The target was small ribosomal subunit protein bS6 from Chloroflexota.

Target sequence: MTINPQKRRKTMLTEYEMVTLLHPRLDEEGVEQVSQWLQERIASLGGEVTKVETWGRRKLAYPIQKHLEATYILYDFKLDGSKVAELNRAMGIHEDIVRQLVVRKQDL

Starting minibinder sequence: QEYEYLEVFGDFDIEDVLNLLAPWANGEELSETIKEYLKASIRDYFGLGSDEEAEEFIEEIVDYFKNNGNDFEEFMKKLSQ

Computed backbone of the complex, before any changes:
């Protein structure tokens, strides 16, 4: 046993990517508030957002809940893998997050 | 099957997958991880036999969106004619 693994689990973060589609009712300040909420939530779970990229409001190829548009925001973040389900659940009940997709970064 | 190595969380269905293709057709750059997810999802949904067939189908959708607007239902109608 070369290393005592019990000490490093909380510092081993996995890299993730996330796409969120936000409700079209949000103006720019509302979008920023949701983005800040997400970054704070990830931080509260012990993670860190490393990149935020907005594609802005875009016309949907297929309507969601009768909405023809959504605001797209993409994130790179690090988080303990055991916390991702909790993050995903929190987003799922957020009234302004219409859809979310979290994928683990792969070394492809 | 082909995406079992991908760790994915979320309630994305095929409509959401298609909604990521439209910004890509309009010049946004998707990461390789997200591109792999889209490919796996398209392959699975349409029952395609290979990753190459899925890539070709995605290219058809993207080309259609670039030239005709990003209306997937209209794209599917064209294919059935």
């Amino acid at each position: 046993m070369t290393i005592n693994p019990q000490k490093r689990r909380k510092t081993m973060l996995t890299e993730y990517e996330m796409v969120t589609l936000l409700h079209p009712r949000l103006d720019e300040e509302g979008v920023e508030q949701v983005s800040q909420w997400l970054q704070e939530r990830i931080a509260s779970l012990g993670g860190e957002v490393t990149k935020v990229e907005t594609w802005g409001r875009r016309k949907l190829a297929y309507p969601i809940q009768k909405h023809l548009e959504a605001t797209y925001i993409l994130y790179d973040f690090k988080l303990d893998g055991s916390k991702v389900a909790e993050l995903n659940r929190a987003m799922g009940i957020h009234e302004d997050i219409v859809r979310q997709l979290v994928v683990r970064k792969q070394d492809l | 099957q082909e995406y079992e190595y991908l760790e994915v969380f979320g309630d994305f269905d095929i409509e959401d997958v298609l909604n990521l293709l439209a910004p890509w057709a309009n010049g946004e750059e998707l990461s390789e991880t997200i591109k792999e997810y889209l490919k796996a999802s398209i392959r699975d949904y349409f029952g395609l036999g290979s990753d190459e067939e899925a890539e070709e189908f995605i290219e058809e959708i993207v080309d259609y969106f670039k030239n005709n607007g990003n209306d997937f239902e209209e794209f599917m109608k064209k294919l059935s004619q």

Nothing here was measured: every structure and every effect on binding is a computed prediction.

As a result of changing binder Glu73 to Met, predicted affinity was neither gained nor lost. In helix 4, the glutamate had only grazed target Tyr62, whereas the methionine lay against the ring, and the neighbouring binder Phe72 gained a backbone hydrogen bond to target Ala61. Methionine is a reasonable partner for an aromatic ring, but the added contacts brought no evident benefit, and the starting design remained the template.

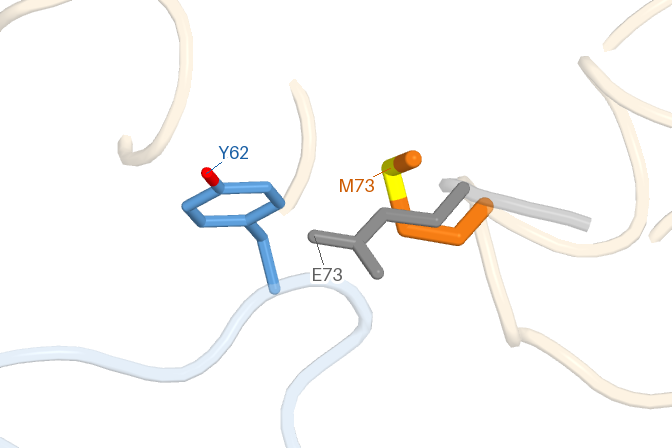
Binder Glu73 to Met beside target Tyr62, with the old side chain in gray, the new one in orange and the target in blue. These views use one predicted model apiece and draw its polar contacts as dashes; a bond that most other predictions lack is treated as absent in the text.

Phe9 to Tyr and Leu79 to Lys were evaluated together, and the mutant was predicted to bind more tightly than the template. In the binder's N-terminal loop, Phe9 had rested on target Val84, Asn88 and Val102. Tyr9 kept the valine contacts and the backbone hydrogen bond to Val102, though not the Asn88 contact. Binder position 79, in helix 4, had no lasting contact with the target as either residue. Location makes the tyrosine the likelier contributor, but the contacts did not explain the gain and neither substitution was tested alone. Both were carried forward.

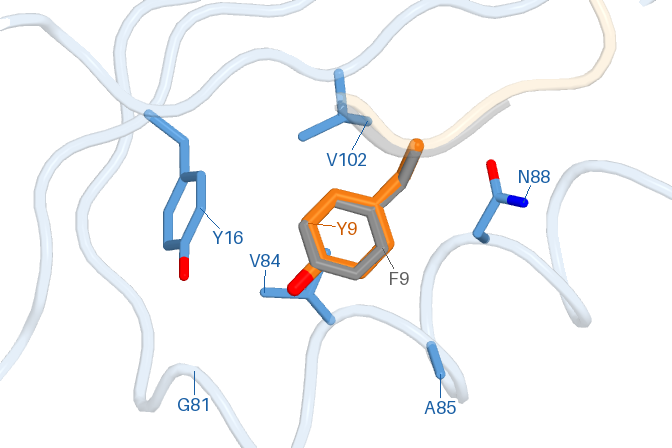
Binder Phe9 to Tyr among target Tyr16, Gly81, Val84, Ala85, Asn88 and Val102.

Binding was next examined for a mutant combining Glu7 to Val, Tyr9 to Phe and Glu73 to Lys, and the result was a large predicted loss. Binder Glu7, in the N-terminal loop, had lain against target Arg104, forming a salt bridge and a backbone hydrogen bond. Val7 paired its backbone with target Val102 instead, binder Val8 moved from target Val103 to Leu101, and binder Phe9 was left touching only target Asn88. Binder Lys73 still met target Tyr62, while binder Glu28 no longer lay against target Arg58. The loop had apparently slipped along the target strand, perhaps because valine could not hold the arginine by charge. The template was kept.

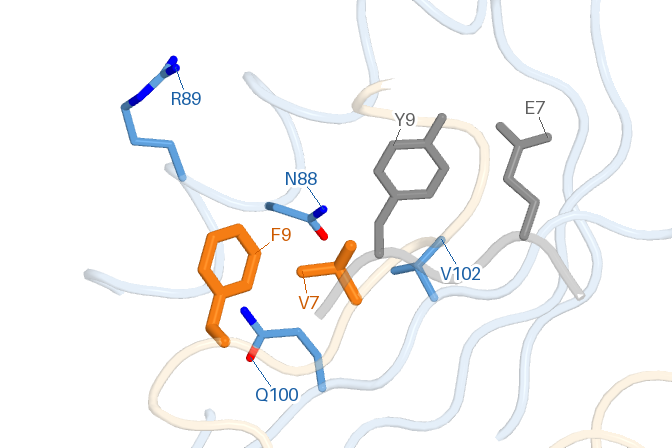
Binder Tyr9 to Phe and Glu7 to Val near target Asn88, Arg89, Gln100 and Val102, with the old binder laid onto the new pose.

Modelling Asn19 to Thr suggested poorer binding. From helix 1, binder Asn19 had touched target Leu60 and hydrogen bonded to the backbone of target Ala61 and Tyr62. Threonine kept the Leu60 contact and the bond from its own backbone to target Tyr72, and also leaned on that ring, but the bonds to the target loop disappeared. Its shorter, branched side chain probably could not reach those backbone groups, so Asn19 stayed.

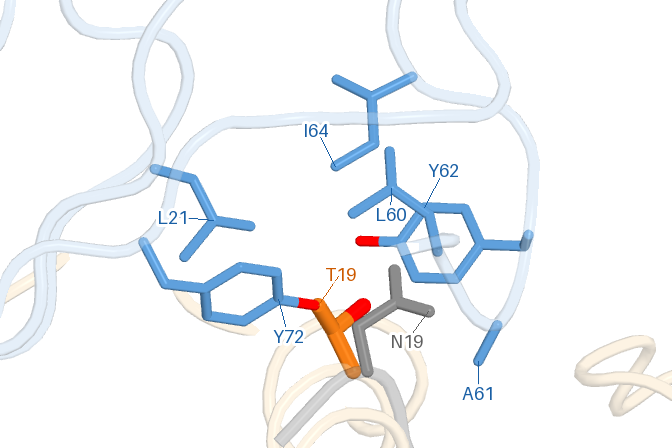
Binder Asn19 to Thr with target Leu21, Leu60, Ala61, Tyr62, Ile64 and Tyr72.

The form carrying Glu15 to Arg, Ala22 to Lys and Ser31 to Ile performed far worse than the template in the prediction. In binder helix 1, Glu15 had rested on target Tyr62 and Ala22 had brushed target Lys59, while binder Ser31, in the following loop, had hydrogen bonded to target Glu17. The mutant could not be placed reliably, so its contacts were unknown. Isoleucine cannot make the serine's bond, and the new lysine may have been repelled by Lys59, but the effects could not be separated. None of the substitutions was retained.

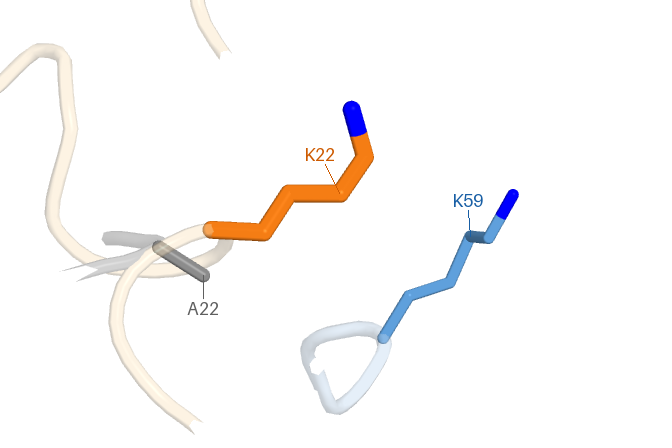
Binder Ala22 to Lys beside target Lys59, with the mutant laid onto the template's pose.

Introducing Leu20 to Gln with Ile34 to Val gave a steep decline in predicted binding. Binder Leu20, in helix 1, had sat against target Val19, and binder Ile34, in helix 2, had lightly touched target Glu17, Val19, Leu74 and Val103. No dependable binding mode emerged for the mutant. A polar amide probably suited this largely hydrophobic patch of sheet poorly, and the smaller valine may have loosened the packing further. The template was unchanged.

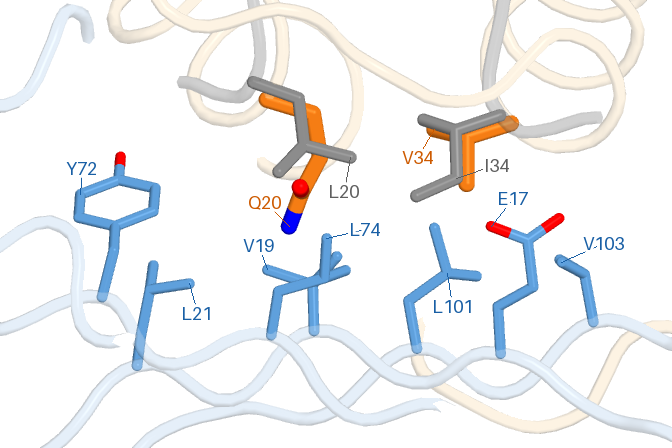
Binder Leu20 to Gln and Ile34 to Val with target Glu17, Val19, Leu21, Tyr72, Leu74, Leu101 and Val103.

As a result of Glu7 to Ser and Leu20 to Glu, much of the predicted affinity was lost. The binder's position on the target was again uncertain. Serine could not replace the salt bridge from binder Glu7 to target Arg104, and glutamate put a charge where binder Leu20 had covered target Val19. Burying an unpaired charge is costly, so either substitution could plausibly have done the harm, and both were dropped.

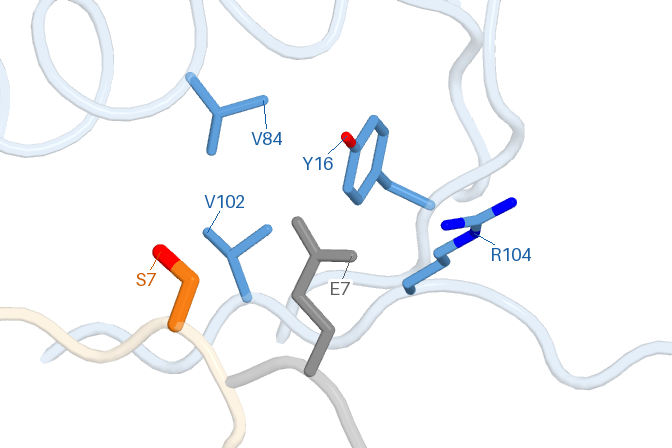
Binder Glu7 to Ser near target Tyr16, Val84, Val102 and Arg104, with the mutant laid onto the template's pose.

Leu18 to Tyr was evaluated alone, and the resulting binder was predicted to be tighter than the template. This helix 1 position only skimmed target Ala61, before and after. The differences lay elsewhere: binder Glu7 gained contact with target Tyr16, binder Asn19 with target Tyr62, and binder Leu20 with target Tyr72, while binder Thr33 stopped pressing on target Gln106. The benefit therefore seemed indirect, perhaps because the larger ring adjusted how the helix sat. Tyr18 joined the template.

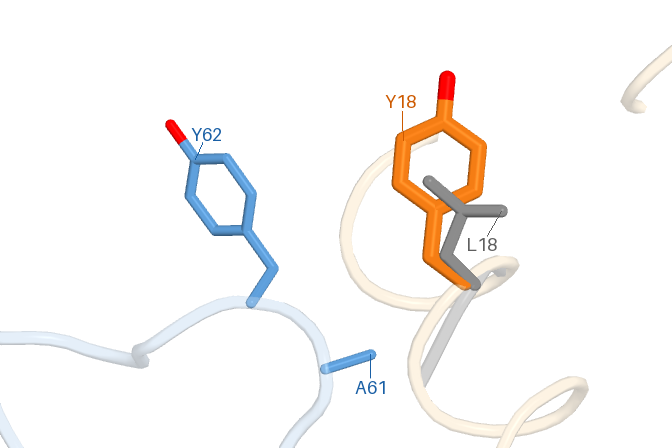
Binder Leu18 to Tyr beside target Ala61 and Tyr62.

Binding was examined for Glu15 to Asn, and the predicted result was parity with the template. The asparagine in binder helix 1 lay on target Tyr62 as the glutamate had, although binder Asn19 lost its packing against that ring. The negative charge appeared dispensable in this setting, and the template kept Glu15.

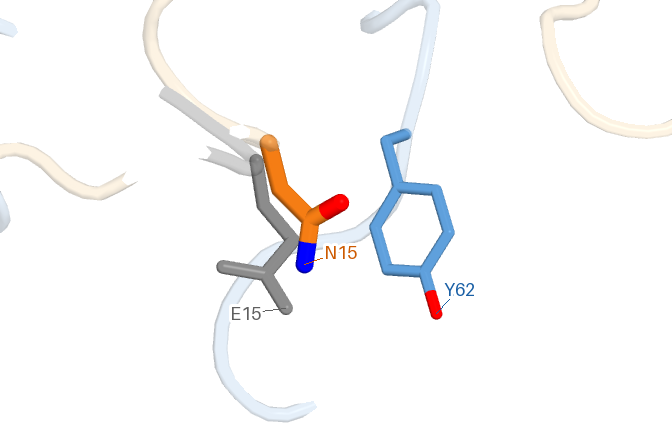
Binder Glu15 to Asn beside target Tyr62.

Modelling Leu20 to His suggested much poorer binding. The binder's leucine had been nestled against target Val19 and Tyr72, and with histidine no trustworthy complex was obtained. This mutant isolated position 20, showing that a substitution there was enough to disrupt the predicted interface. Together with the glutamine and glutamate mutants, it implied that this patch tolerated polar side chains badly. Leu20 stayed.

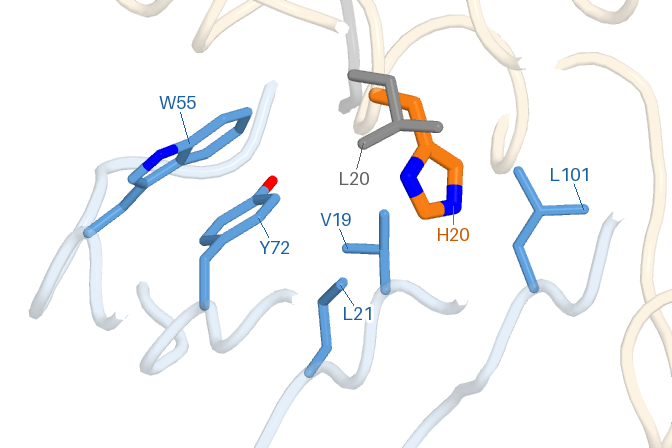
Binder Leu20 to His among target Val19, Leu21, Trp55, Tyr72 and Leu101.

The Glu15 to Asp form performed on a par with the template in the prediction. Aspartate preserved both the charge and the contact with target Tyr62 on a shorter side chain. As asparagine had also been tolerated, that contact seemed not to need the full reach of glutamate. The substitution was not carried forward.

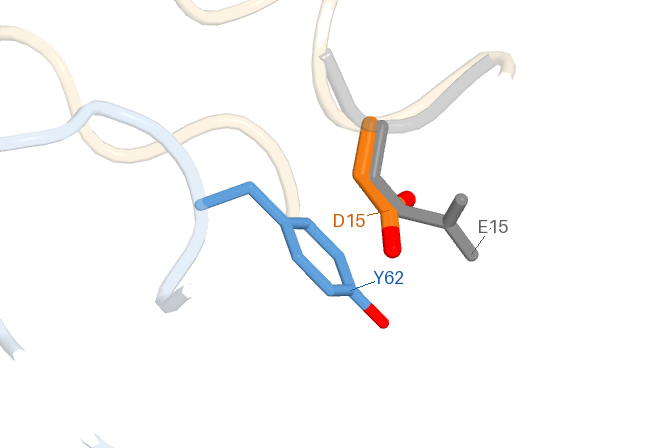
Binder Glu15 to Asp beside target Tyr62.

Introducing Phe72 to Pro gave an improvement in predicted binding. In binder helix 4, the phenylalanine had scarcely reached target Ala61, whereas the proline settled against it. Meanwhile binder Leu20 lost contact with target Tyr72, binder Phe65 with target Ala61, and binder Glu73 with target Tyr62, so the contacts alone did not account for the gain. Proline is often well suited to the start of a helix, and its compact, rigid ring may have fitted the target loop more closely. This mutant became the template.

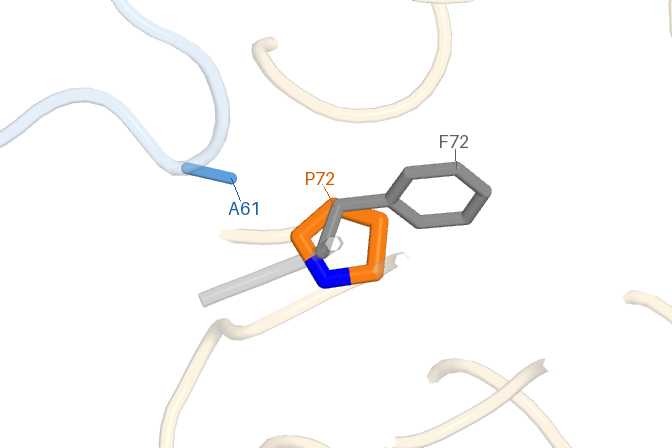
Binder Phe72 to Pro beside target Ala61.

As a result of Tyr9 to Met, predicted affinity fell. In this template, binder Tyr9 lay among target Val84, Ala85, Asn88 and Val102 and paired its backbone with Val102. Methionine held none of these contacts steadily. Along the same loop, binder Leu6 parted from target Gln106, binder Glu7 lost its backbone bond to target Arg104, and binder Phe12 left target Gln100. A rigid aromatic ring between the target's helix and strand probably anchored the loop better than a flexible chain could. Tyr9 was retained.

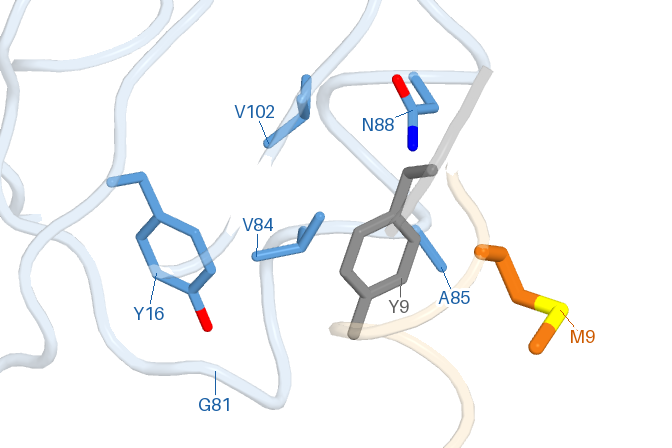
Binder Tyr9 to Met among target Tyr16, Gly81, Val84, Ala85, Asn88 and Val102.

When Glu28 to Ile was evaluated, the mutant was predicted to bind about as tightly as the template. In the loop after helix 1, binder Glu28 had made a hydrogen bond to target Trp55 and a salt bridge to target Arg58, but had also sat near the like charge of target Glu53. Isoleucine kept only the packing against Trp55 and Arg58. Binder Ile34 gained contact with target Glu17, binder Thr33 lost its hydrogen bond to that residue, and binder Leu6 left target Gln106. Relief from repulsion may have offset the lost polar bonds. The template kept Glu28.

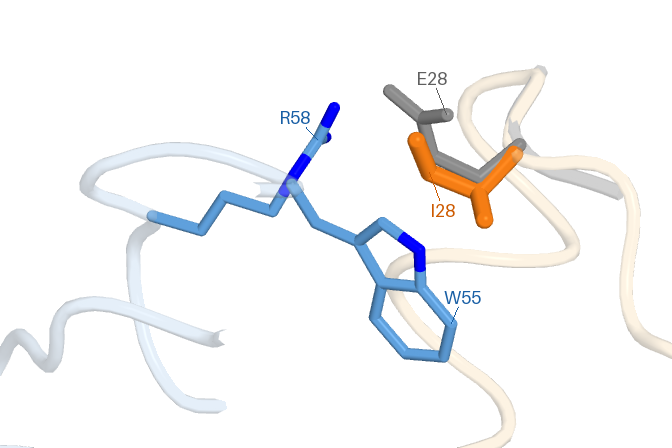
Binder Glu28 to Ile beside target Trp55 and Arg58.

Binding was examined for Asp11 to Asn, and the result was a predicted gain over the template. The aspartate, in the binder's N-terminal loop, had made only glancing contact with target Arg99 and Gln100. Asparagine lay against Arg99 and hydrogen bonded to the backbone of target Val98 and Gln100, with further bonding to Gln100 that included backbone pairing. The backbone of binder Gly10 also bonded to target Asn88, and binder Phe12 took over contact with target Val19 from binder Leu20. An amide can donate hydrogen bonds to backbone carbonyls, which a carboxylate cannot, and this probably drew the loop onto the strand. Asn11 was carried forward.

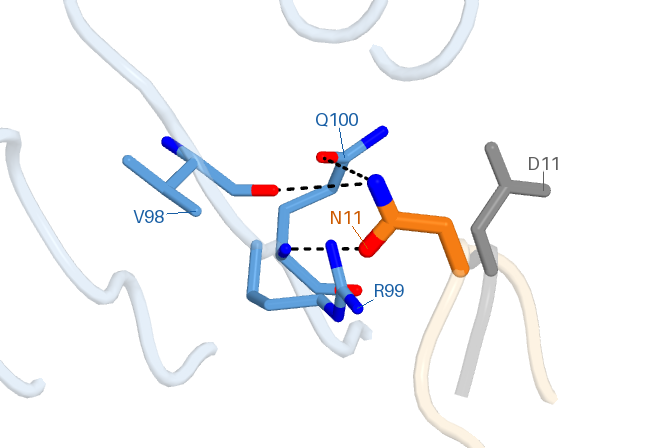
Binder Asp11 to Asn with target Val98, Arg99 and Gln100.

Modelling Glu36 to Leu, Ala40 to Leu and Asn70 to Thr together suggested better binding. In binder helix 2, Leu36 just reached target Gln106 where the glutamate had made no stable contact, and position 40 had no lasting target contact as either residue. In the binder loop before helix 4, Thr70 touched target Ala61 more lightly than Asn70 had. Elsewhere, binder Leu6 gained contact with target Val103. The leucines may have firmed up the binder's own packing, but the contacts offered little explanation and no single substitution could be credited. All were kept.

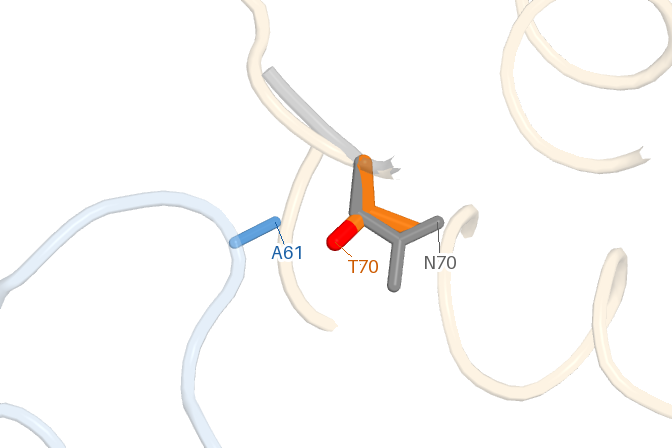
Binder Asn70 to Thr beside target Ala61.

That mutant was the best design overall, predicted to bind far better than the starting design and modelled with a confident interface. It carried Phe9 to Tyr, Asp11 to Asn, Leu18 to Tyr, Glu36 to Leu, Ala40 to Leu, Asn70 to Thr, Phe72 to Pro and Leu79 to Lys.

Final sequence: QEYEYLEVYGNFDIEDVYNLLAPWANGEELSETIKLYLKLSIRDYFGLGSDEEAEEFIEEIVDYFKNNGTDPEEFMKKKSQ

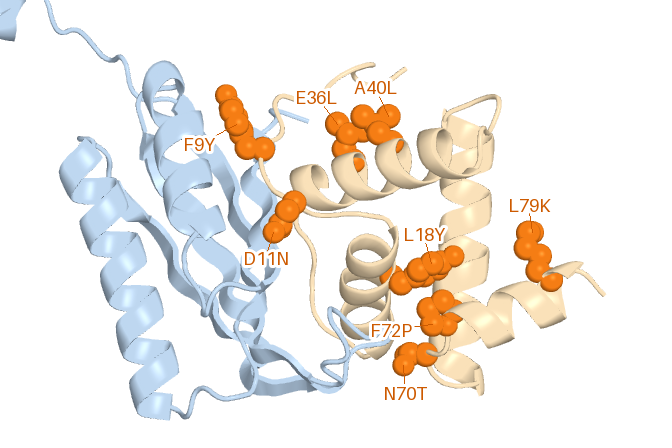
The whole final complex, with the target in pale blue, the binder in pale orange and the side chains that differ from the start as orange spheres.

The predictions favored a binder whose N-terminal loop ran along the target strand from Val98 to Arg104. That arrangement was best served by an aromatic residue at binder position 9, against target Val84 and Val102, and an amide at position 11 to bond with the strand's backbone. Binder Glu7 paired with target Arg104 and looked worth preserving, although it was only replaced alongside other substitutions. Binder Leu6, Phe12 and Tyr37 together covered the hydrophobic target residues Val19, Leu101 and Val103.

At the target loop from Leu60 to Tyr62, the predictions favored binder Asn19 for its hydrogen bonds and Pro72 for its close fit, with Tyr18 apparently helping indirectly. Binder Pro23, Glu28 and Leu30 surrounded target Trp55, and binder Ser31 and Thr33 offered hydroxyl groups to target Glu17. There was latitude at binder position 15, which accepted Asn or Asp, though both were tried before Glu15 was seen joining binder Asp16 in salt bridges to target Arg99. Binder position 28 likewise accepted Ile.

The predictions disfavored methionine in place of the ring at binder position 9, threonine at position 19, and the combination of Arg15, Lys22 and Ile31. They also strongly disfavored every mutant with a polar or charged residue at binder position 20, so leucine remained the safer choice there, even though it no longer made steady contact with the target in the final model.